User: The target is an effector-associated domain 2-containing protein from Streptomyces: MTLFLRLTGELSTLSCMADPQGRAQFASVLGEQLDRPVDLRGTRLREDVVVMVRAALNAPYGDRGLASVVRLLEGAQAAATVERILDEPS

The starting minibinder is: DDDDEDKKKAKKLKRRAKDLIQAAQSAIKRFKKNGGDPDVIRVLERALKRLKKLLKKVTAAQKKGDNPDIKKLKEEIKRILKAMISVLAAAN

The predicted pose of the binder on its target:
């Protein structure tokens, strides 16, 4: 299972991802963290999460930046799950 | 045309500030609810205050027809976000 797929699955479970406004808020904060805009279509949860994970994995240190944004918006437990995914050998 | 671009940039900055304000408020609420370190809460509350000031500055400049310093305000937003992330990471 690729890092991309595991992160996409985990992010899809976050409560903020349930509605388009929550996804847009996450993408806005993520864009600030990555110093790159993250532009969502805002129609479907999975498509939006894919865009966010791709943006993070394509940015320098973006994987850890993603975990930091999760920590800010969803808290320490959600961030720890993301960090475990990042720390696991592939 | 230049005025239109500056208005678009200012609108984006306001939206970014509002999103970070909501994020900070949510984080403060979680920390207070869980009996979190008062020093962490203090840092988050300072970040929230700085974001609200930034939003007021942009709003006031727009009402006067002035162009806010977009570059300076973007750097301030980045600094505030970095401070919030840093203090939350240390609170593990």

Where do they meet?

Reply: Structures and binding effects here are all computed, and nothing is measured. Binder helices 1 and 3 lie across the target's helical stretches around Q25 to Q33 and S68 to E74. Binder L20 rests on target V29, while A23, M84 and L88 gather around target L72. Binder R16 and K78 form salt bridges with target E32 and D35, respectively. This design is the first baseline.

User: Statement: A23D+R30A+L88M would impair predicted recognition of the target. True?

Reply: True, and severely: no reliable bound arrangement emerges. In helix 1, A23D puts a charge where alanine meets hydrophobic target L72, and R30A removes the side chain that hydrogen-bonds to the target backbone at R71, L72 and L73. L88M also alters a neighbor of target L72, so blame cannot be assigned.

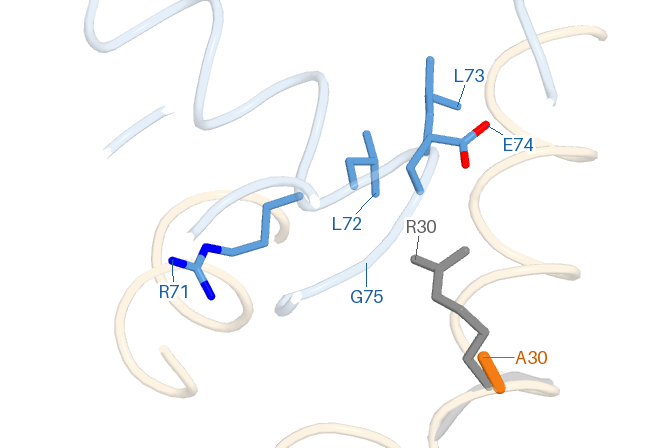
R30A, overlaid on the baseline pose near target R71 to G75, with the old side chain gray, the new one orange and target residues blue. Here and below, any dashes link polar atoms that lie close in one sampled model; some don't hold up in repeat predictions, and the text doesn't count them.

User: Describe the change in predicted affinity resulting from K12R+R42K+N92D.

Reply: Predicted affinity rises, and this candidate becomes the baseline. At the binder's C-terminus, N92 only grazes target R71 and A76, whereas negatively charged D92 forms a salt bridge with R71. Binder R16 also gains hydrogen bonds to target S28. Positions 12 and 42 make no lasting contact, so D92 is the likeliest contributor, though it is not isolated.

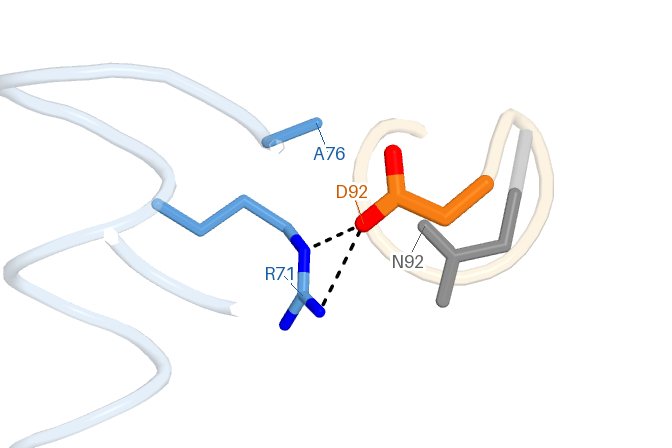
N92D beside target R71 and A76.

User: Does R16Q+D19L+I85L make this binder stickier in the predictions?

Reply: No, far less sticky. In helix 1, Q16 trades a salt bridge with target E32 for a hydrogen bond, and both Q16 and L19 lose their hold on target S28. In helix 3, L85 adds contact with target L72, but binder M84 loses it, and R30 drops its bond to the target's R71 backbone. The damage may be spread across the site.

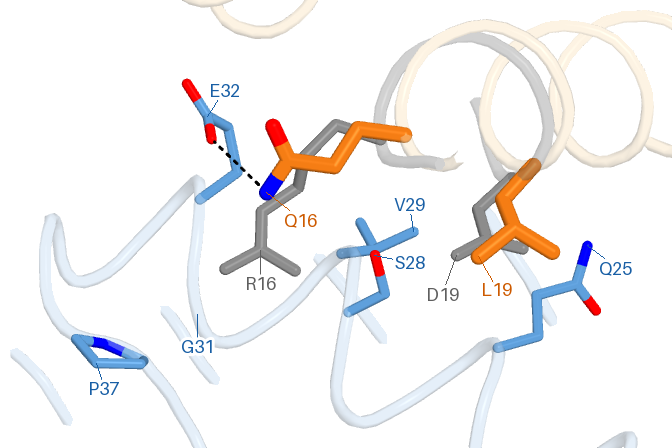
R16Q+D19L near target Q25, S28 and E32.

User: Predict the consequence of A27F+I85M+D92F for target engagement.

Reply: Probably much weaker engagement, with no dependable pose. D92F gives up the charge pairing with target R71. A27F may crowd target L72, which alanine just brushes, and I85M reshapes the side chain against target S68. Any of these could contribute.

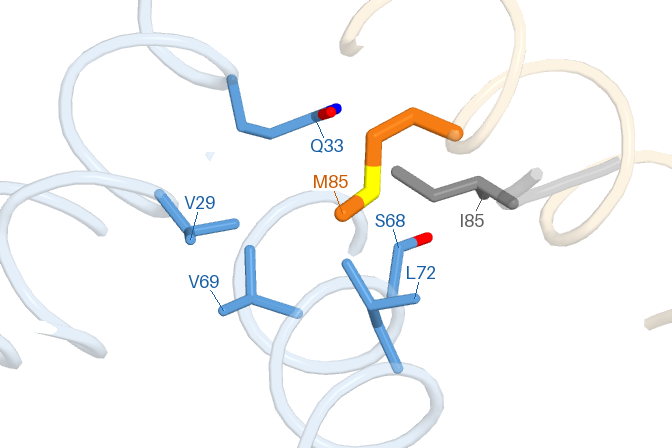
I85M near target Q33, S68 and L72.

User: Statement: Q22K+A23R+I85F would impair predicted recognition. True?

Reply: True, predicted recognition suffers badly, and the binder finds no clear placement. Binder Q22 is marginal, skimming target Q25. More plausibly, a long, charged R23 fits poorly against target L72, or the F85 ring is too bulky beside target S68.

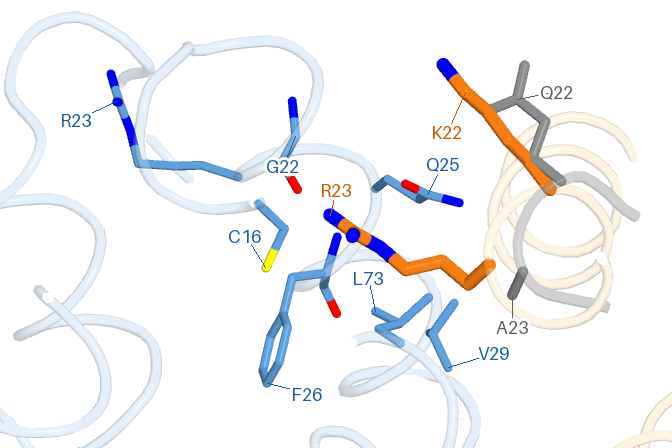
Q22K+A23R, overlaid on the baseline pose near target Q25, V29 and L73.

User: Describe the change in predicted affinity resulting from D1S+R16A.

Reply: Predicted affinity rises, and both swaps join the baseline. Position 1 stays clear of the target. A16 still touches target E32 but gives up arginine's salt bridge and its bonds to target S28. Meanwhile, binder R12 settles on target P37 and pairs with D39, and binder K74 pairs with target D35. Removing a long side chain may let these neighbors reach the acidic loop.

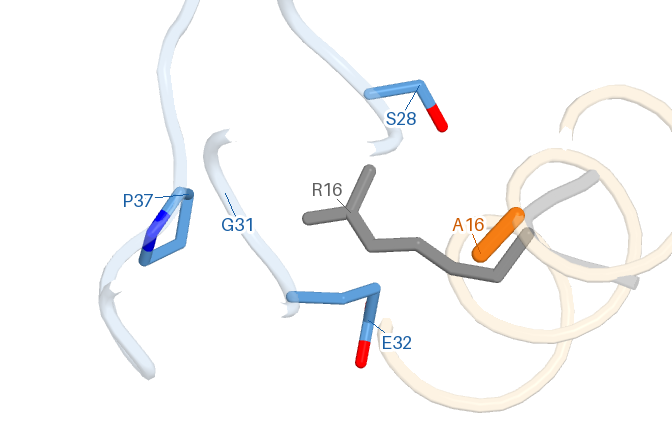
R16A near target S28, E32 and P37.

User: Is R30N+M84Y expected to make the binder stickier?

Reply: No, much less sticky. Y84 in helix 3 still meets target L72, but N30 loses all of arginine's backbone hydrogen bonds, and binder L20 leaves target V29. Asparagine is probably too short to reach the carbonyls near that target helix's end, although the tyrosine may also cost something.

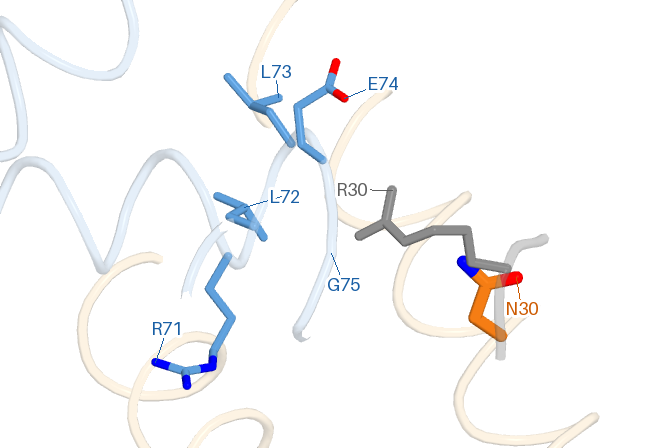
R30N beside target R71 to G75.

User: Predict the consequence of R12F+L88I for target engagement.

Reply: Probably weaker engagement. F12 keeps the contact with target P37 but cannot form a salt bridge with D39. In helix 3, I88 meets target R71 and L72, as leucine does. The missing charge pair is the visible loss, though isoleucine's different branching could matter too.

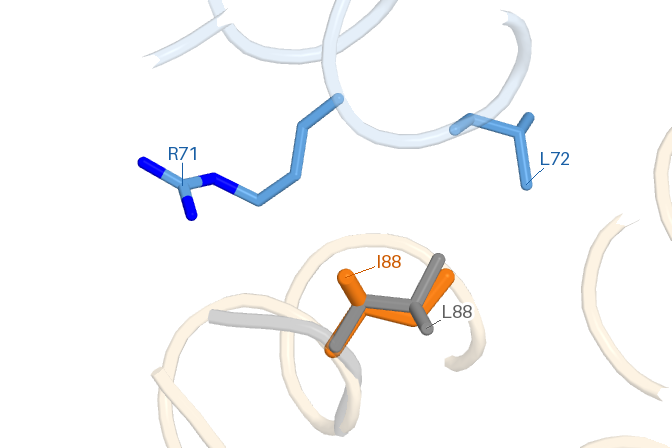
L88I beside target R71 and L72.

User: Statement: Q22S+A27Y would impair predicted recognition. True?

Reply: True, by a wide margin. Binder S22 gains a hydrogen bond to target Q25, but Y27 only skims target R71 and L72 despite its size. Nearby, binder R30 loses its bond to the target's L72 backbone, suggesting that the ring disturbs it.

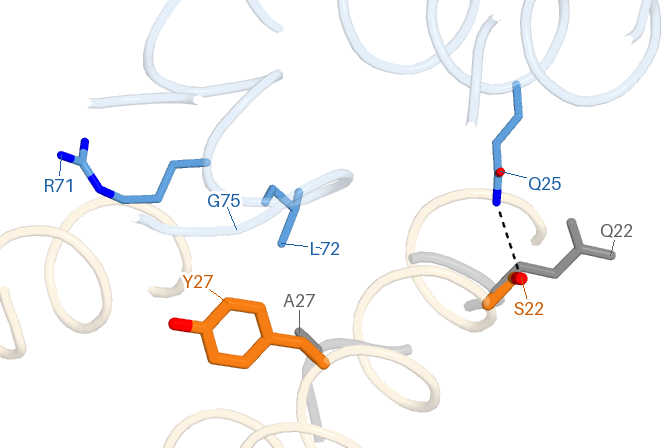
Q22S+A27Y near target Q25, R71 and L72.

User: Describe the change in predicted affinity resulting from R15H+L81F.

Reply: Predicted affinity falls. Binder position 15 is peripheral with either residue. In helix 3, L81 lies against target E32 and Q33, while F81 leaves E32 and spreads onto V29, S68, V69 and L72. Binder I77 then loses target E32, and L88 loses target L72, so the ring seems to gain contacts at its neighbors' expense.

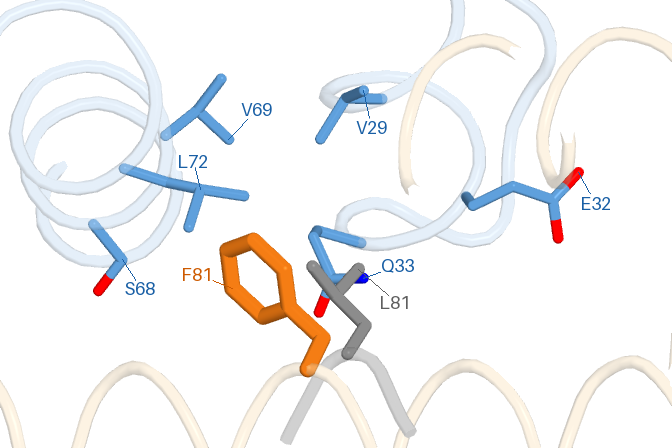
L81F among target V29, Q33, S68, V69 and L72.

User: Does L20W+K74N make the modelled binder stickier?

Reply: No, far less sticky, with no trustworthy pose. Tryptophan may overfill the space where binder L20 meets target V29. K74N also removes the helix 3 charge that pairs with target E32 and D35, and the two effects cannot be separated.

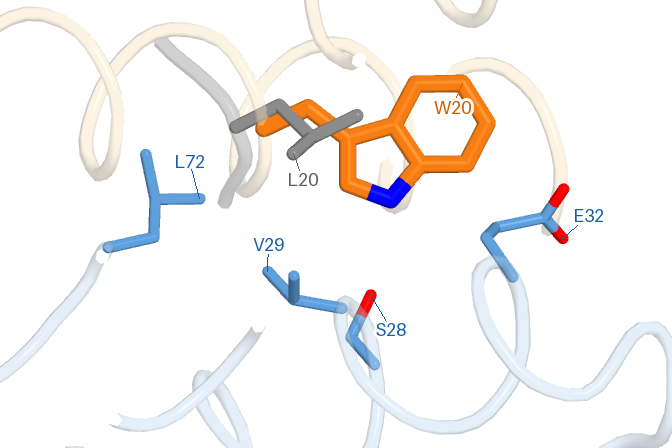
L20W near target V29, E32 and L72.

User: Predict the consequence of S26R+E45Q for target engagement.

Reply: Probably no real change, so the baseline stays. Neither original residue holds the target. Binder R26 just reaches target Q25 and L73, and Q45 in helix 2 makes no lasting contact, which fits a neutral result.

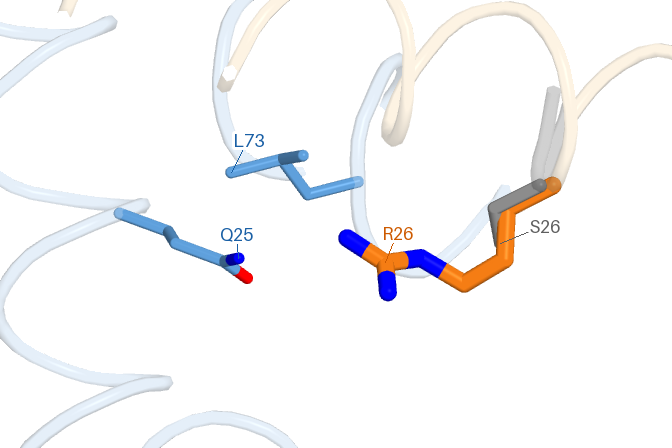
S26R near target Q25 and L73.

User: Statement: L20I+K78L would impair predicted recognition. True?

Reply: True, predicted recognition is impaired. Binder I20 keeps target V29 and adds E32, but uncharged L78 loses the salt bridge to target D35. Binder I77 and L81 also lift away from target E32 and Q33. New contacts around target L72 apparently do not make up for loosening this part of helix 3.

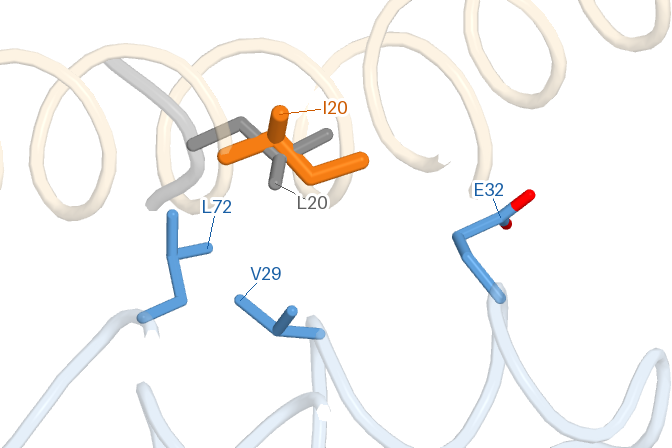
L20I near target V29, E32 and L72.

User: Describe the change in predicted affinity resulting from A16G+D19N+A23P.

Reply: Predicted affinity falls. G16 hardly reaches target E32, N19 keeps target S28 but loses Q25, and binder R12 slips off target P37. P23 adds target Q25 and L73 to its L72 contact. However, glycine and proline both tend to destabilize helices, which may matter more here in helix 1.

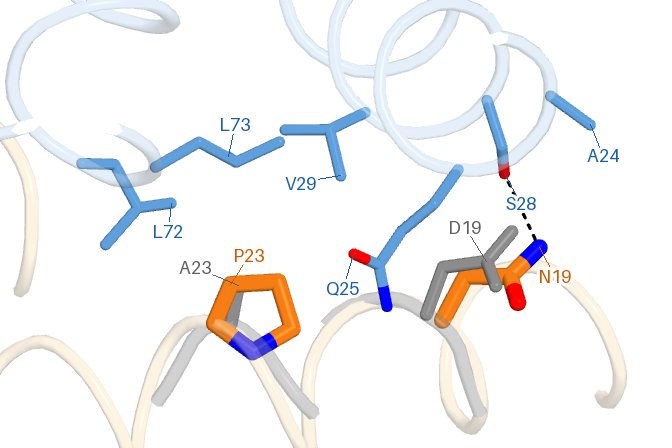
D19N+A23P near target Q25, S28, L72 and L73.

User: Is R15Q+D19A+K74H predicted to make the binder stickier?

Reply: No, about equally sticky, and the swaps are not kept. Binder Q15 stays peripheral, and A19 touches target Q25 without aspartate's hydrogen bonds. H74 replaces two salt bridges with a hydrogen bond to target E32. The original bonds therefore look dispensable, at least in this combination.

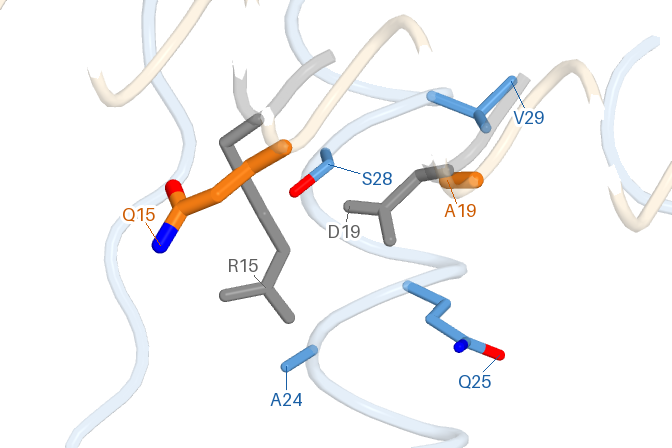
R15Q+D19A near target A24, Q25 and S28.

User: Predict the consequence of K78R+L88R+D92N for target engagement.

Reply: Probably far weaker engagement, and the pose becomes uncertain. K78R preserves the charge facing target D35. But L88R puts a positive charge against target R71 and L72, just as D92N removes R71's negative partner. Repulsion and lost hydrophobic contact are plausible causes.

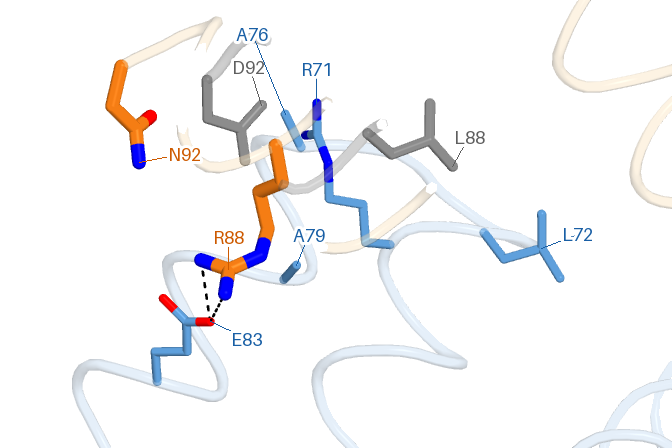
L88R+D92N near target R71, L72 and A76.

User: Statement: R30E+L81D+D92W would impair predicted recognition. True?

Reply: True, drastically, with no convincing complex. Binder E30 cannot donate arginine's hydrogen bonds to the target backbone, D81 brings a like charge toward target E32, and W92 cannot form the salt bridge with target R71. Each is a reasonable suspect.

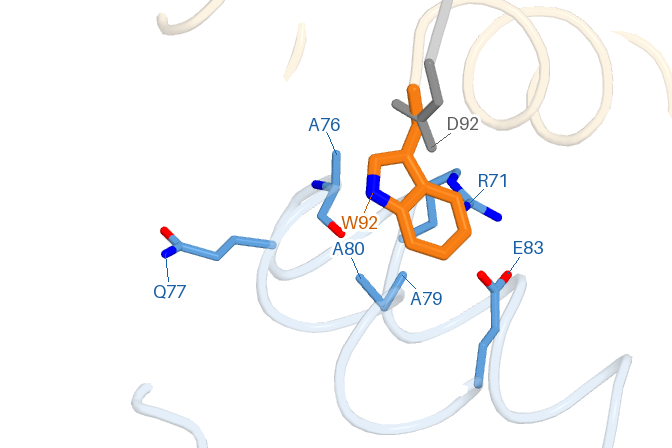
D92W, overlaid on the baseline pose near target R71 and A76.

User: Describe the change in predicted affinity resulting from A23L+K78R+I85L.

Reply: Predicted affinity falls. Binder L23 adds target Q25 and L73, and L85 adds target L72. R78 touches target D35 without a salt bridge and bonds to the E32 backbone instead. That lost pairing or crowding by the leucines may be responsible, but the contacts do not settle it.

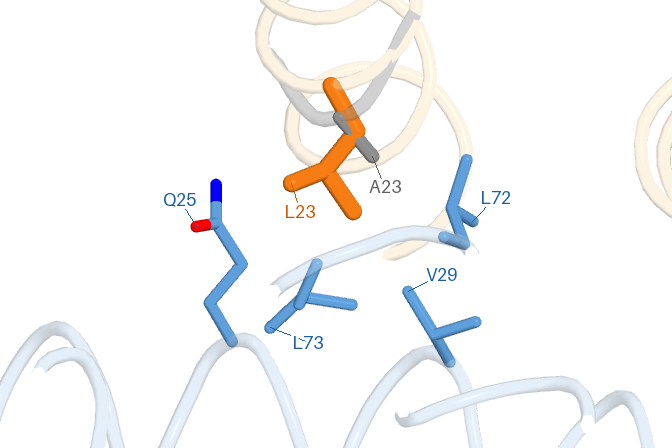
A23L among target Q25, V29, L72 and L73.

User: Does R15L+L20S+I85L make the binder stickier in the predictions?

Reply: No, much less sticky. Binder L15 remains marginal, and L85 extends to target R71 and L72. Small, polar S20 scarcely reaches target V29, while binder K78 loses target D35 and L81 loses target E32 and Q33. Leucine at 20 probably helps seat this side of the interface.

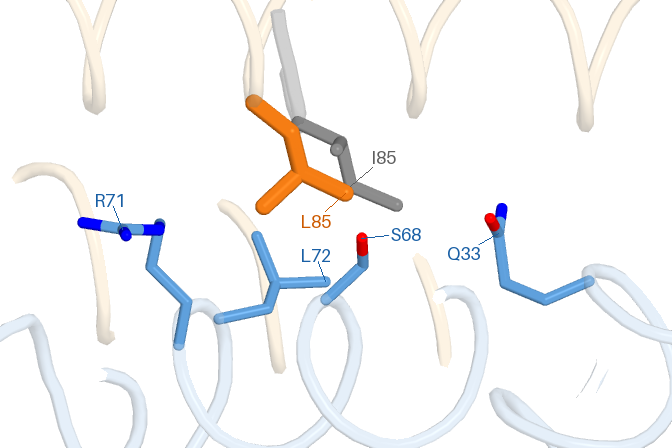
I85L near target S68, R71 and L72.

User: Which design comes out best overall?

Reply: The one carrying D1S+K12R+R16A+R42K+N92D, which is predicted to bind far better than the start, with a confidently modelled interface: SDDDEDKKKAKRLKRAAKDLIQAAQSAIKRFKKNGGDPDVIKVLERALKRLKKLLKKVTAAQKKGDNPDIKKLKEEIKRILKAMISVLAAAD

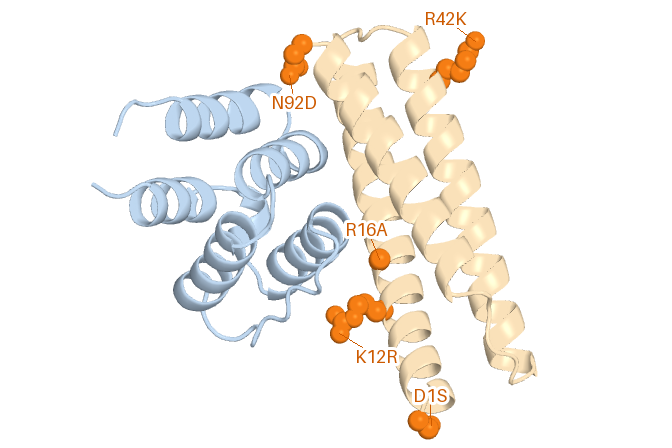
The final complex, with the target pale blue, the binder pale orange and side chains that differ from the start as orange spheres.

User: What does this target want from a binder?

Reply: The predictions favor a closely fitted hydrophobic center: binder L20 on target V29, a small A23 with M84 and L88 around target L72, I77 and L81 along target E32 and Q33, and I85 on target S68. Binder R30 supplies long-reaching hydrogen bond donors for the target backbone, and every candidate replacing it fares far worse.

At the edges, they favor complementary charges: binder R12 for target D39, K78 for target D35 and D92 for target R71. Alanine suits binder position 16, while 15, 19, 26, 45 and 74 tolerate some substitutions.

They disfavor charges in the hydrophobic center, rings at binder positions 20, 27 and 81, and helix-breaking residues in helix 1. Because the swaps come in groups, these preferences are inferences, and extra contacts alone do not signal better predicted binding.